Interviewer: The target is transglycosylase SLT domain 1 from an uncultured Caudovirales phage: MPAHTEAATRGDCPQHHAILKRYGLPPKIFGPIAYRESRCSFTSISAIRKSTGRPDVGLLQIQGSWKTVTHRVCRLKPNENHIVALTRPDCQLRVAAYLYADGKGLGHWRATSGTHG

The starting minibinder is: QLSDEELQQEIYKLMRIAARLKQIKEAKAAGPPPKPGAIKDAKKELKKATKRLKKLKKHLKKLSKSARKLLKSIEKQFGIKV

Predicted structure:
């Protein structure tokens, strides 16, 4: 087949499949999302976004606007900065799992989830 | 002259570098070991970024309270001084 069928070789962060699965994030779904969001990097930090005034952080580019969710899910002390805490892989993945389960599911990653069948 | 947003962006760049170094140091799990020299290279990158931010901080008398708090949080989490 020509190059069109090889678009499926775009990577899916296999090195992170085990940890994604551990947090309830199916690797077949979230591996390709992580590749598109961060090129498989837990330390990816975006430029400050105009829409939120905050960066997006980590493997799945968690929006820095999720202050209350991040504090609760990552069990942060009141004086901890939630964006700095999101640099921790466990915190990123706990927030991602919460968002995946919150009724919007992959809607939080619509641009990178490949929702076309 | 840097705005407060541009200064905060530089602080987040330092945070990325510090987080990368921490990740490399903590990589003991199922992945391959770090490449030779990876920790030394990441430490060197952190030193350069810290020195750059010290210079910017020194020349910016208008460092906002939010930028100072952000920087203190990074220093605490990553064990660095700026």
């Amino acid at each position: 087949m020509p190059a069109h069928t090889e678009a499926a070789t775009r990577g899916d962060c296999p090195q992170h499949h085990a940890i994604l699965k551990r947090y309830g994030l199916p690797p077949k779904i979230f591996g390709p999302i992580a590749y598109r969001e961060s090129r498989c990097s837990f330390t990816s930090i975006s430029a400050i976004r105009k829409s939120t005034g905050r960066p997006d952080v980590g493997l799945l580019q968690i929006q820095g606007s999720w202050k209350t969710v991040t504090h609760r899910v990552c069990r942060l002390k009141p004086n901890e900065n939630h964006i700095v805490a999101l640099t921790r892989p466990d915190c990123q993945l706990r927030v991602a799992a919460y968002l995946y389960a919150d009724g919007k599911g992959l809607g939080h990653w619509r641009a990178t989830s490949g929702t076309h069948g | 002259q840097l705005s407060d947003e541009e200064l905060q962006q530089e602080i987040y760049k330092l945070m990325r570098i510090a987080a990368r170094l921490k990740q490399i140091k903590e990589a003991k799990a199922a992945g391959p070991p770090p490449k030779p020299g990876a920790i030394k290279d990441a430490k060197k990158e952190l030193k350069k970024a810290t020195k750059r931010l010290k210079k910017l901080k020194k020349h910016l008398k208008k460092l906002s309270k939010s930028a100072r708090k952000l920087l203190k949080s990074i220093e605490k989490q990553f064990g660095i001084k700026v």

Where do they meet?

Designer: Binder helix 1 lies along target loop residues T43, I45, A47, I48 and P55, and joins binder helix 3 against the target helix bearing I83, V84 and T87. All structures and binding effects here are predictions from scoring modelled interfaces, not measurements.

Interviewer: Take M15→Y, R20→N and S73→N. Binder M15 rests on target I45, V84 and T87, R20 meets target T43, and S73 grazes target N81 and V84.

Designer: This candidate scores far below the start, with no reliable pose. Tyrosine may fit poorly where flexible methionine sat, but the three effects can't be separated.

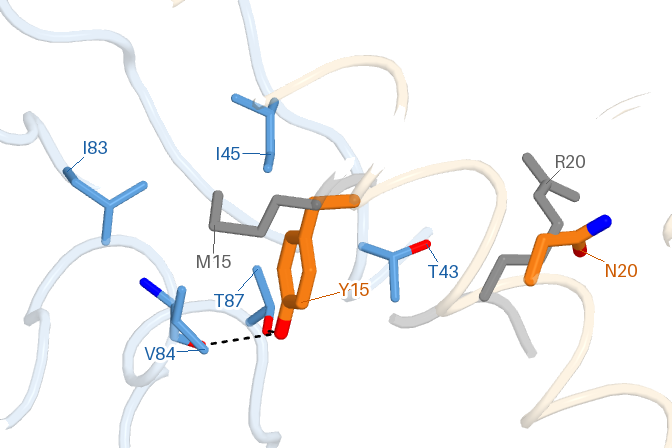
M15→Y and R20→N near target T43, I45, V84 and T87, with old side chains gray, new ones orange and target residues blue. Only one of the repeated predictions is pictured each time, with dashes for its possible hydrogen bonds; the text goes by what most predictions agree on, which may be fewer bonds.

Interviewer: What about Q9→T, L70→Q, Q77→N and F78→H? Q9 touches target A47 and hydrogen-bonds to target I48's backbone. L70 brushes target N81 and V84, Q77 hydrogen-bonds to target V84's backbone and T87, and F78 leans on that threonine.

Designer: Computed binding drops sharply, and the placement is uncertain. Shorter side chains might miss those hydrogen bonds.

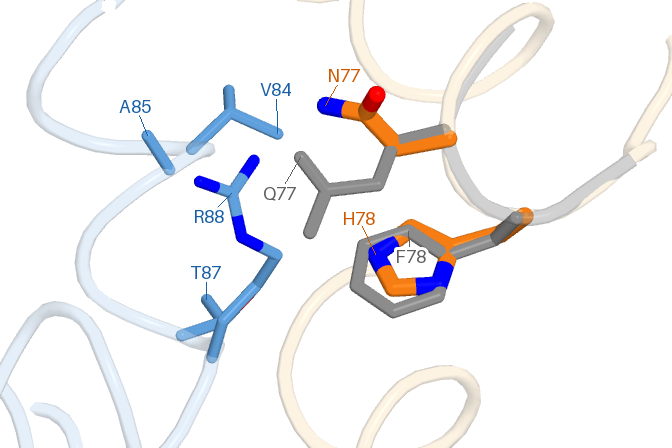
Q77→N and F78→H beside target V84, T87 and R88.

Interviewer: And Y12→F, M15→V, A19→M and S73→A? Y12 nestles against target I48, P55 and I83, and A19 against target T43 and T87.

Designer: It is a much poorer predicted binder, without a dependable pose. Methionine could crowd the space alanine occupies.

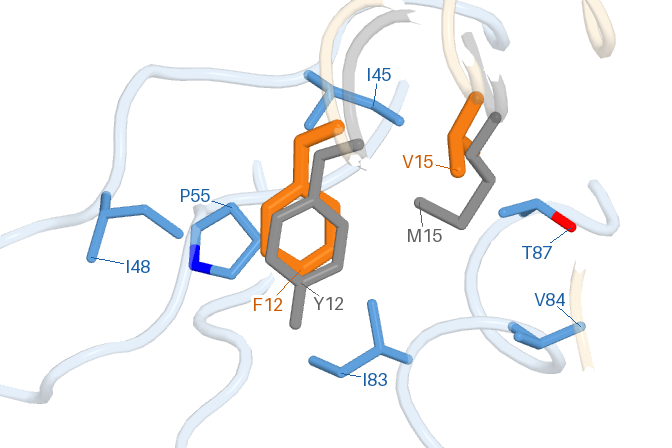
Y12→F and M15→V among target I45, I48, P55, I83 and V84.

Interviewer: M15→H, R16→N and I74→L? R16 lies against target I45, and I74 against target V84.

Designer: Predicted binding is greatly reduced, with no trustworthy arrangement. Polar replacements may cover these hydrophobic target residues less well.

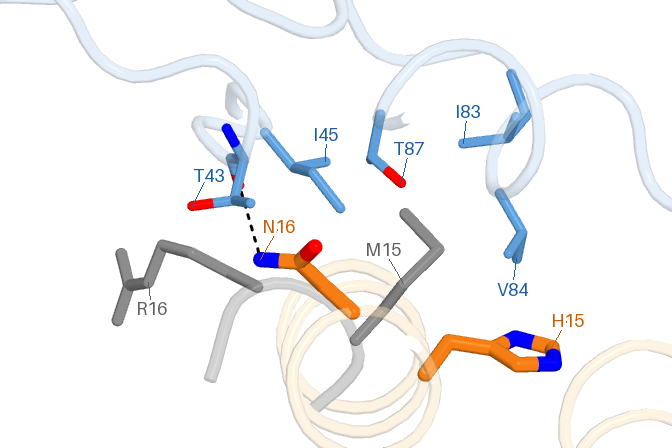
M15→H and R16→N near target I45, V84 and T87.

Interviewer: How about E5→L, R16→K, L70→Y and K76→A? E5 touches target I48, while K76 has no steady partner.

Designer: That scores far below the start and docks uncertainly, so contacts offer no explanation.

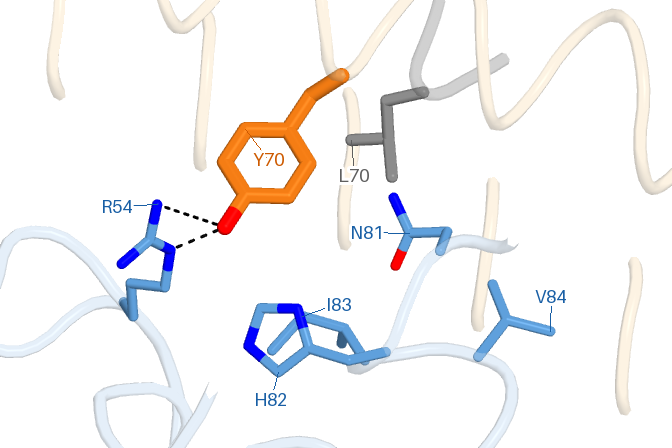
L70→Y beside target N81, I83 and V84.

Interviewer: Consider Q9→N, R52→K, E75→L and Q77→E. Both glutamines hydrogen-bond to the target; R52 and E75 make no lasting contact.

Designer: Computed binding goes far down. With no credible pose, I can't single out a cause.

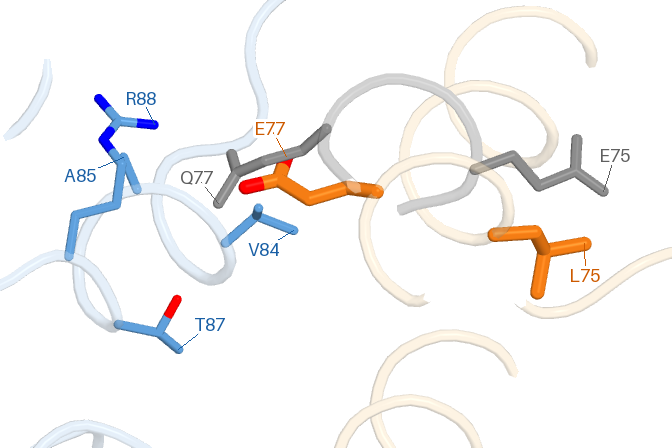
Q77→E and E75→L near target V84, T87 and R88.

Interviewer: R20→F, Q77→S and F78→W, at positions facing target T43, V84 and T87?

Designer: The candidate scores far lower and finds no clear placement. Serine may be too short, or tryptophan too bulky.

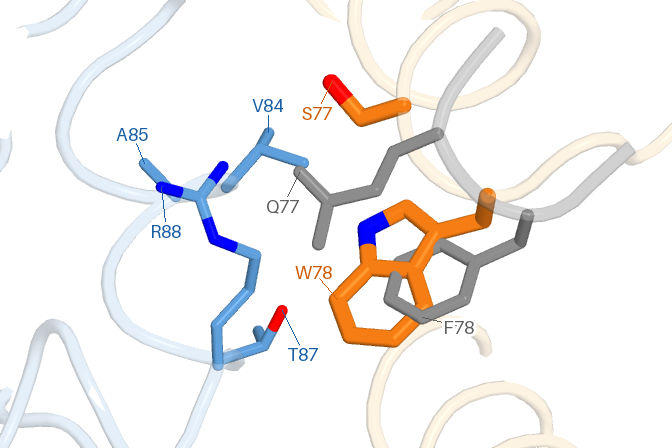
Q77→S and F78→W beside target V84, T87 and R88.

Interviewer: Q9→P, R16→G, A19→M and I74→P? All four original residues touch the target from helices.

Designer: Predicted binding is heavily reduced, leaving the pose unresolved. Proline and glycine tend to destabilize helices, which plausibly contributes.

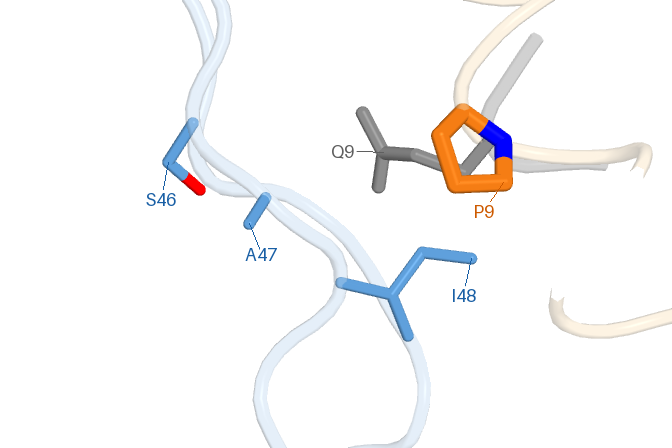
Q9→P beside target S46, A47 and I48.

Interviewer: What happens with Y12→H, L70→E and F78→L? The tyrosine spans target I48, P55 and I83, and the others border target V84 and T87.

Designer: It scores far below the start, with no convincing complex. Losing hydrophobic surface on both helices may be responsible.

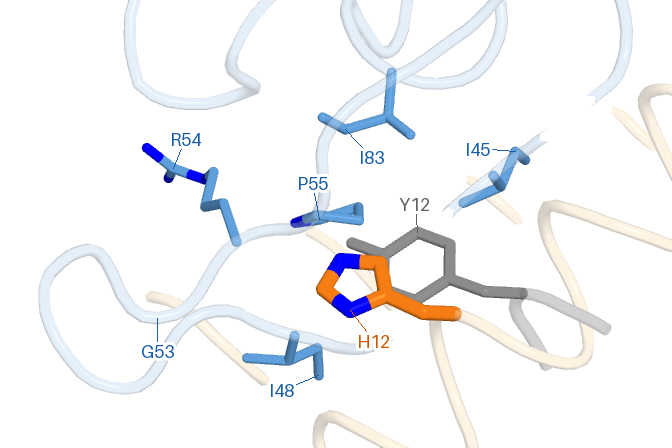
Y12→H among target I48, P55 and I83.

Interviewer: And Y12→S, S73→Q and F78→L, which replace the same two rings and the serine near target N81?

Designer: This is a far poorer predicted binder, also uncertainly placed. Serine probably can't fill the tyrosine's space.

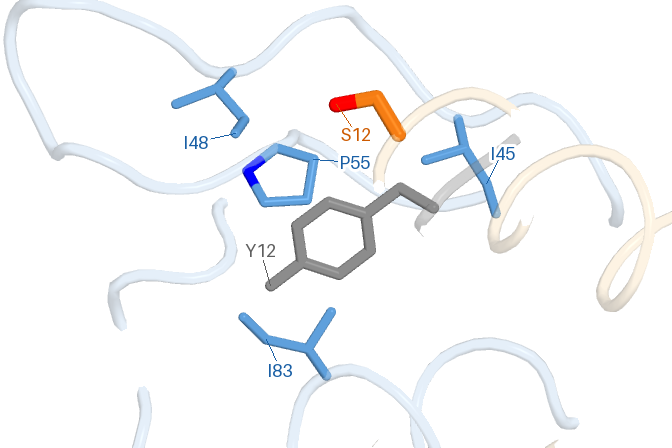
Y12→S facing target I48, P55 and I83.

Interviewer: Take Q9→Y, R16→L, Q23→Y and S73→L. Q23 touches target T43, so three of these sit along the target loop.

Designer: Computed binding falls steeply, and no reliable pose emerges. Extra hydrophobic bulk may not suit the loop's exposed backbone.

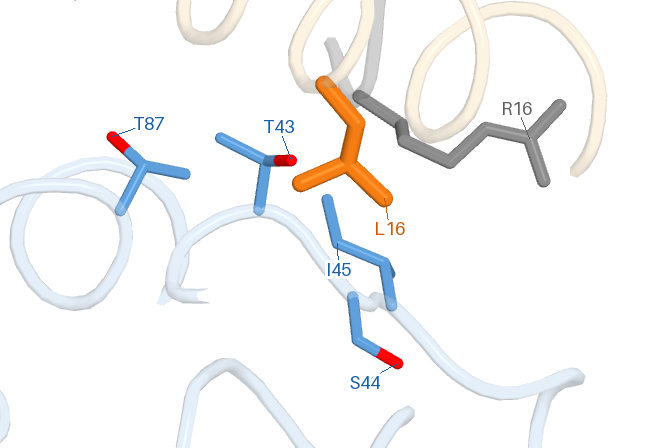
R16→L near target T43, S44 and I45.

Interviewer: R16→Q, I24→L, P34→L and Q77→Y? R16 rests on target I45 and Q77 bonds to target V84 and T87; I24 and P34 have no steady target contact.

Designer: Predicted binding is improved, and all four mutations enter the best design so far. Q16 keeps the packing and adds a hydrogen bond to target I45's backbone. Y77 trades its predecessor's hydrogen bonds for packing against target V84 and R88. Binder S73 now meets target N81, binder I74 leaves target V84, and neither new leucine engages the target. The new contacts may help, but none is tested alone.

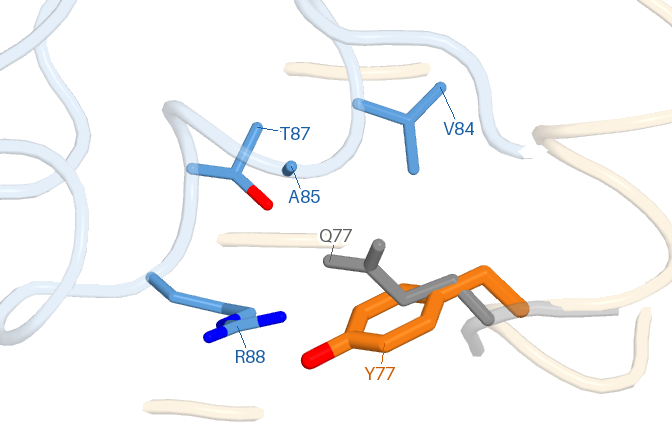
Q77→Y beside target V84, T87 and R88.

Interviewer: From there, E5→R, M15→I, Q16→Y and L70→F? These residues touch target I48, I45, V84 and T87, with L70 just grazing target N81.

Designer: It scores far below the best design so far and has no dependable pose. Losing the glutamine's backbone bond alongside reshaped packing could explain that.

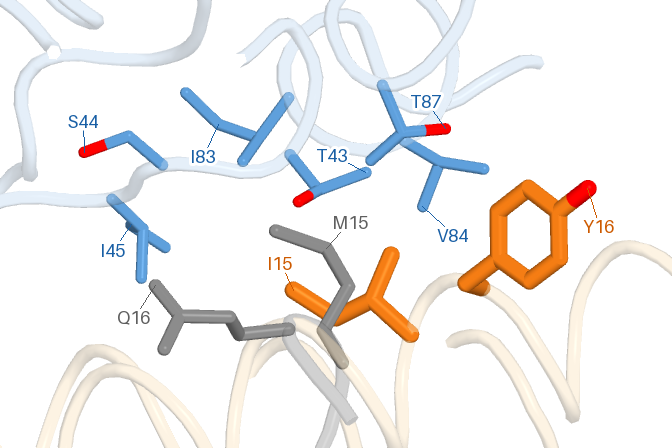
M15→I and Q16→Y near target I45, V84 and T87.

Interviewer: E5→R, K35→Q and Y77→F? E5 touches target I48, loop residue K35 has no steady partner, and Y77 lies on target V84 and R88.

Designer: Predicted binding is essentially unchanged, so these aren't kept. R5 and F77 retain the same partners, and Q35 brushes target T5. Neither the charge at 5 nor the hydroxyl at 77 seems essential.

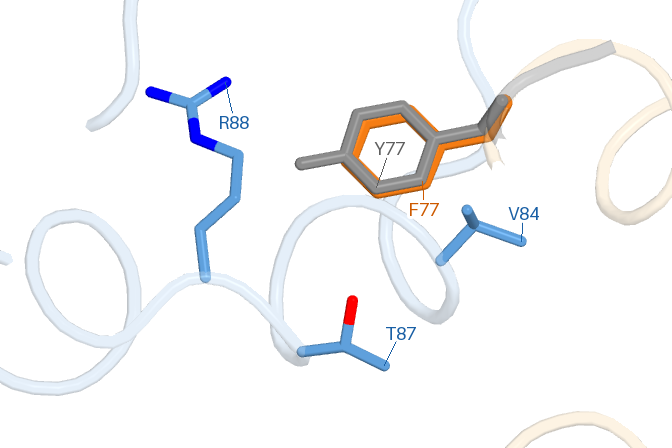
Y77→F beside target V84, T87 and R88.

Interviewer: Q9→N, Q16→R and Y77→Q? The glutamines bond to the backbone of target I48 and I45, and the tyrosine covers target V84 and R88.

Designer: It scores about level, and the best design so far stays. N9 keeps the backbone bond, while R16 only packs. Q77 touches target V84 and bonds to target T87, and binder S73 loses target N81. Since this restores both original residues at little cost, the earlier gain can't be pinned on Q16 and Y77.

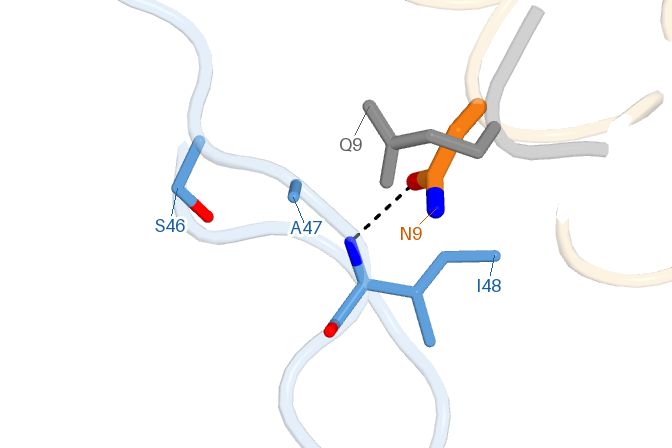
Q9→N beside target S46, A47 and I48.

Interviewer: E5→R, Y12→A and Q23→N, where the current residues touch target I48, P55, I83 and T43?

Designer: Computed binding goes sharply down, with the placement unresolved. R5 is tolerated in another candidate, so I suspect the lost ring, though N23 may contribute.

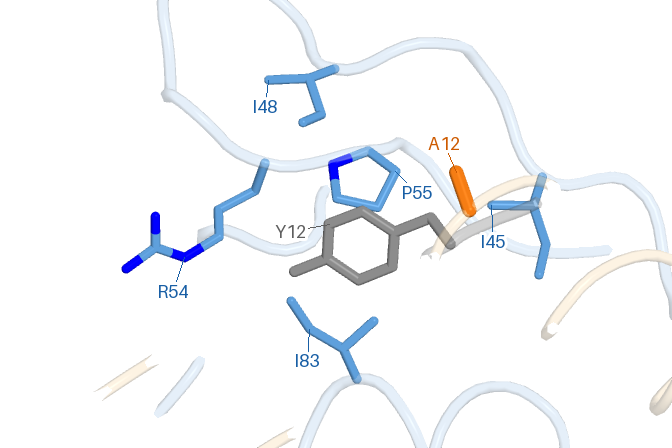
Y12→A facing target I48, P55 and I83.

Interviewer: K22→R, D41→R and Y77→E? K22 and D41 lack steady target contacts, while Y77 lies against target V84 and R88.

Designer: This is a better predicted binder and becomes the best design so far. R22 hydrogen-bonds to both the side chain and backbone of target T87. E77 still touches target V84 and forms a salt bridge with target R88, while R41 has no steady partner. Arginine's multiple donors and glutamate's negative charge plausibly suit this polar edge. E77 also appears in an earlier low-scoring candidate, so context matters.

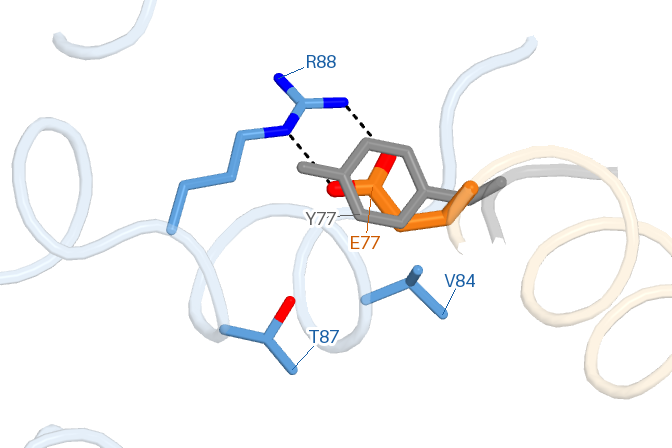
Y77→E beside target V84, T87 and R88.

Interviewer: On that design, Y12→F, Q16→L, A19→F and E77→T? Y12 and A19 provide packing, Q16 bonds to target I45, and E77 pairs with target R88.

Designer: Predicted binding is greatly reduced, without a credible pose. Removing the backbone bond and salt bridge while enlarging position 19 may be too disruptive.

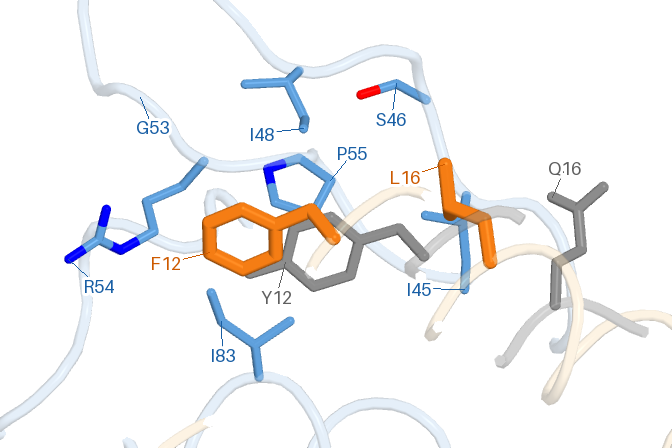
Y12→F and Q16→L near target I45, I48, P55 and I83.

Interviewer: M15→V, Q23→F and K57→V? M15 spans target I45, V84 and T87, Q23 meets target T43, and K57 has no steady partner.

Designer: Computed binding holds about steady, so nothing is carried forward. V15 reaches only target I45, and binder F78 loses target T87. However, F23 touches target F42 and T43, and binder Q16 gains target S44, perhaps compensating. V57 stays clear of the interface.

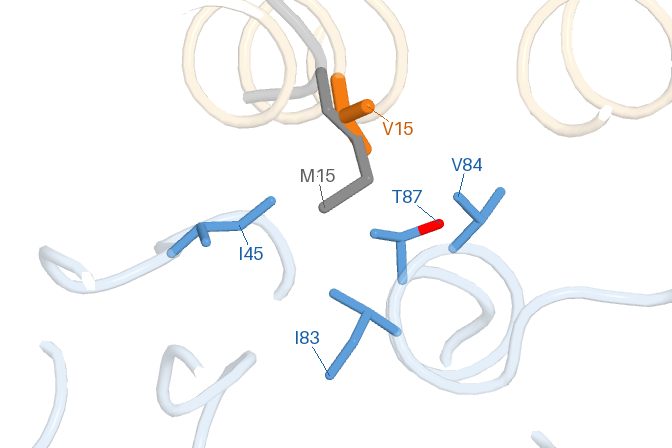
M15→V near target I45, I83, V84 and T87.

Interviewer: Which design is best overall?

Designer: The one carrying R16→Q, K22→R, I24→L, P34→L, D41→R and Q77→E. It scores above the start, with a confidently modelled interface: QLSDEELQQEIYKLMQIAARLRQLKEAKAAGPPLKPGAIKRAKKELKKATKRLKKLKKHLKKLSKSARKLLKSIEKEFGIKV

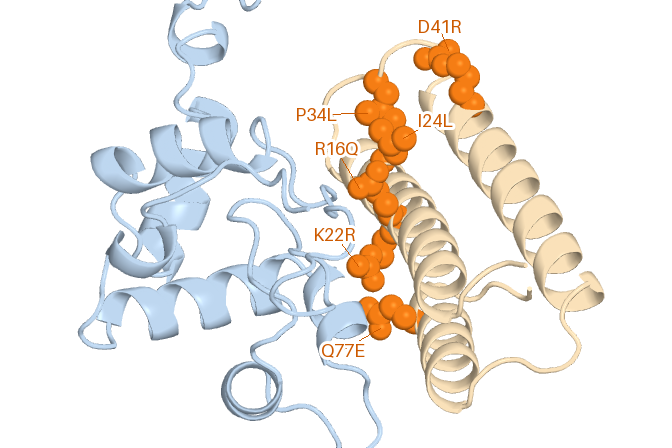
The final complex, with the target pale blue, the binder pale orange and mutated side chains as orange spheres.

Interviewer: What does this target want from a binder?

Designer: The predictions favor a packed center with polar partners around it. Binder Y12 covers target I48, P55 and I83, small A19 fits against target T43 and T87, and F78 rests on target T87. Every candidate changing one of these scores far lower, although always with other mutations present. M15 bridges target I45, V84 and T87, but valine is tolerated in one combination.

Along the target loop, the predictions favor an amide at binder 9 for target I48's backbone, and glutamine or arginine at 16 against target I45. At the polar edge, they favor binder R22 bonding to target T87 together with E77 pairing with target R88, though 77 also accepts glutamine or an aromatic ring. Positions 5 and 23 allow some variety. They argue against helix-breaking residues, extra bulk at 19 and replacing the rings at 12 and 78.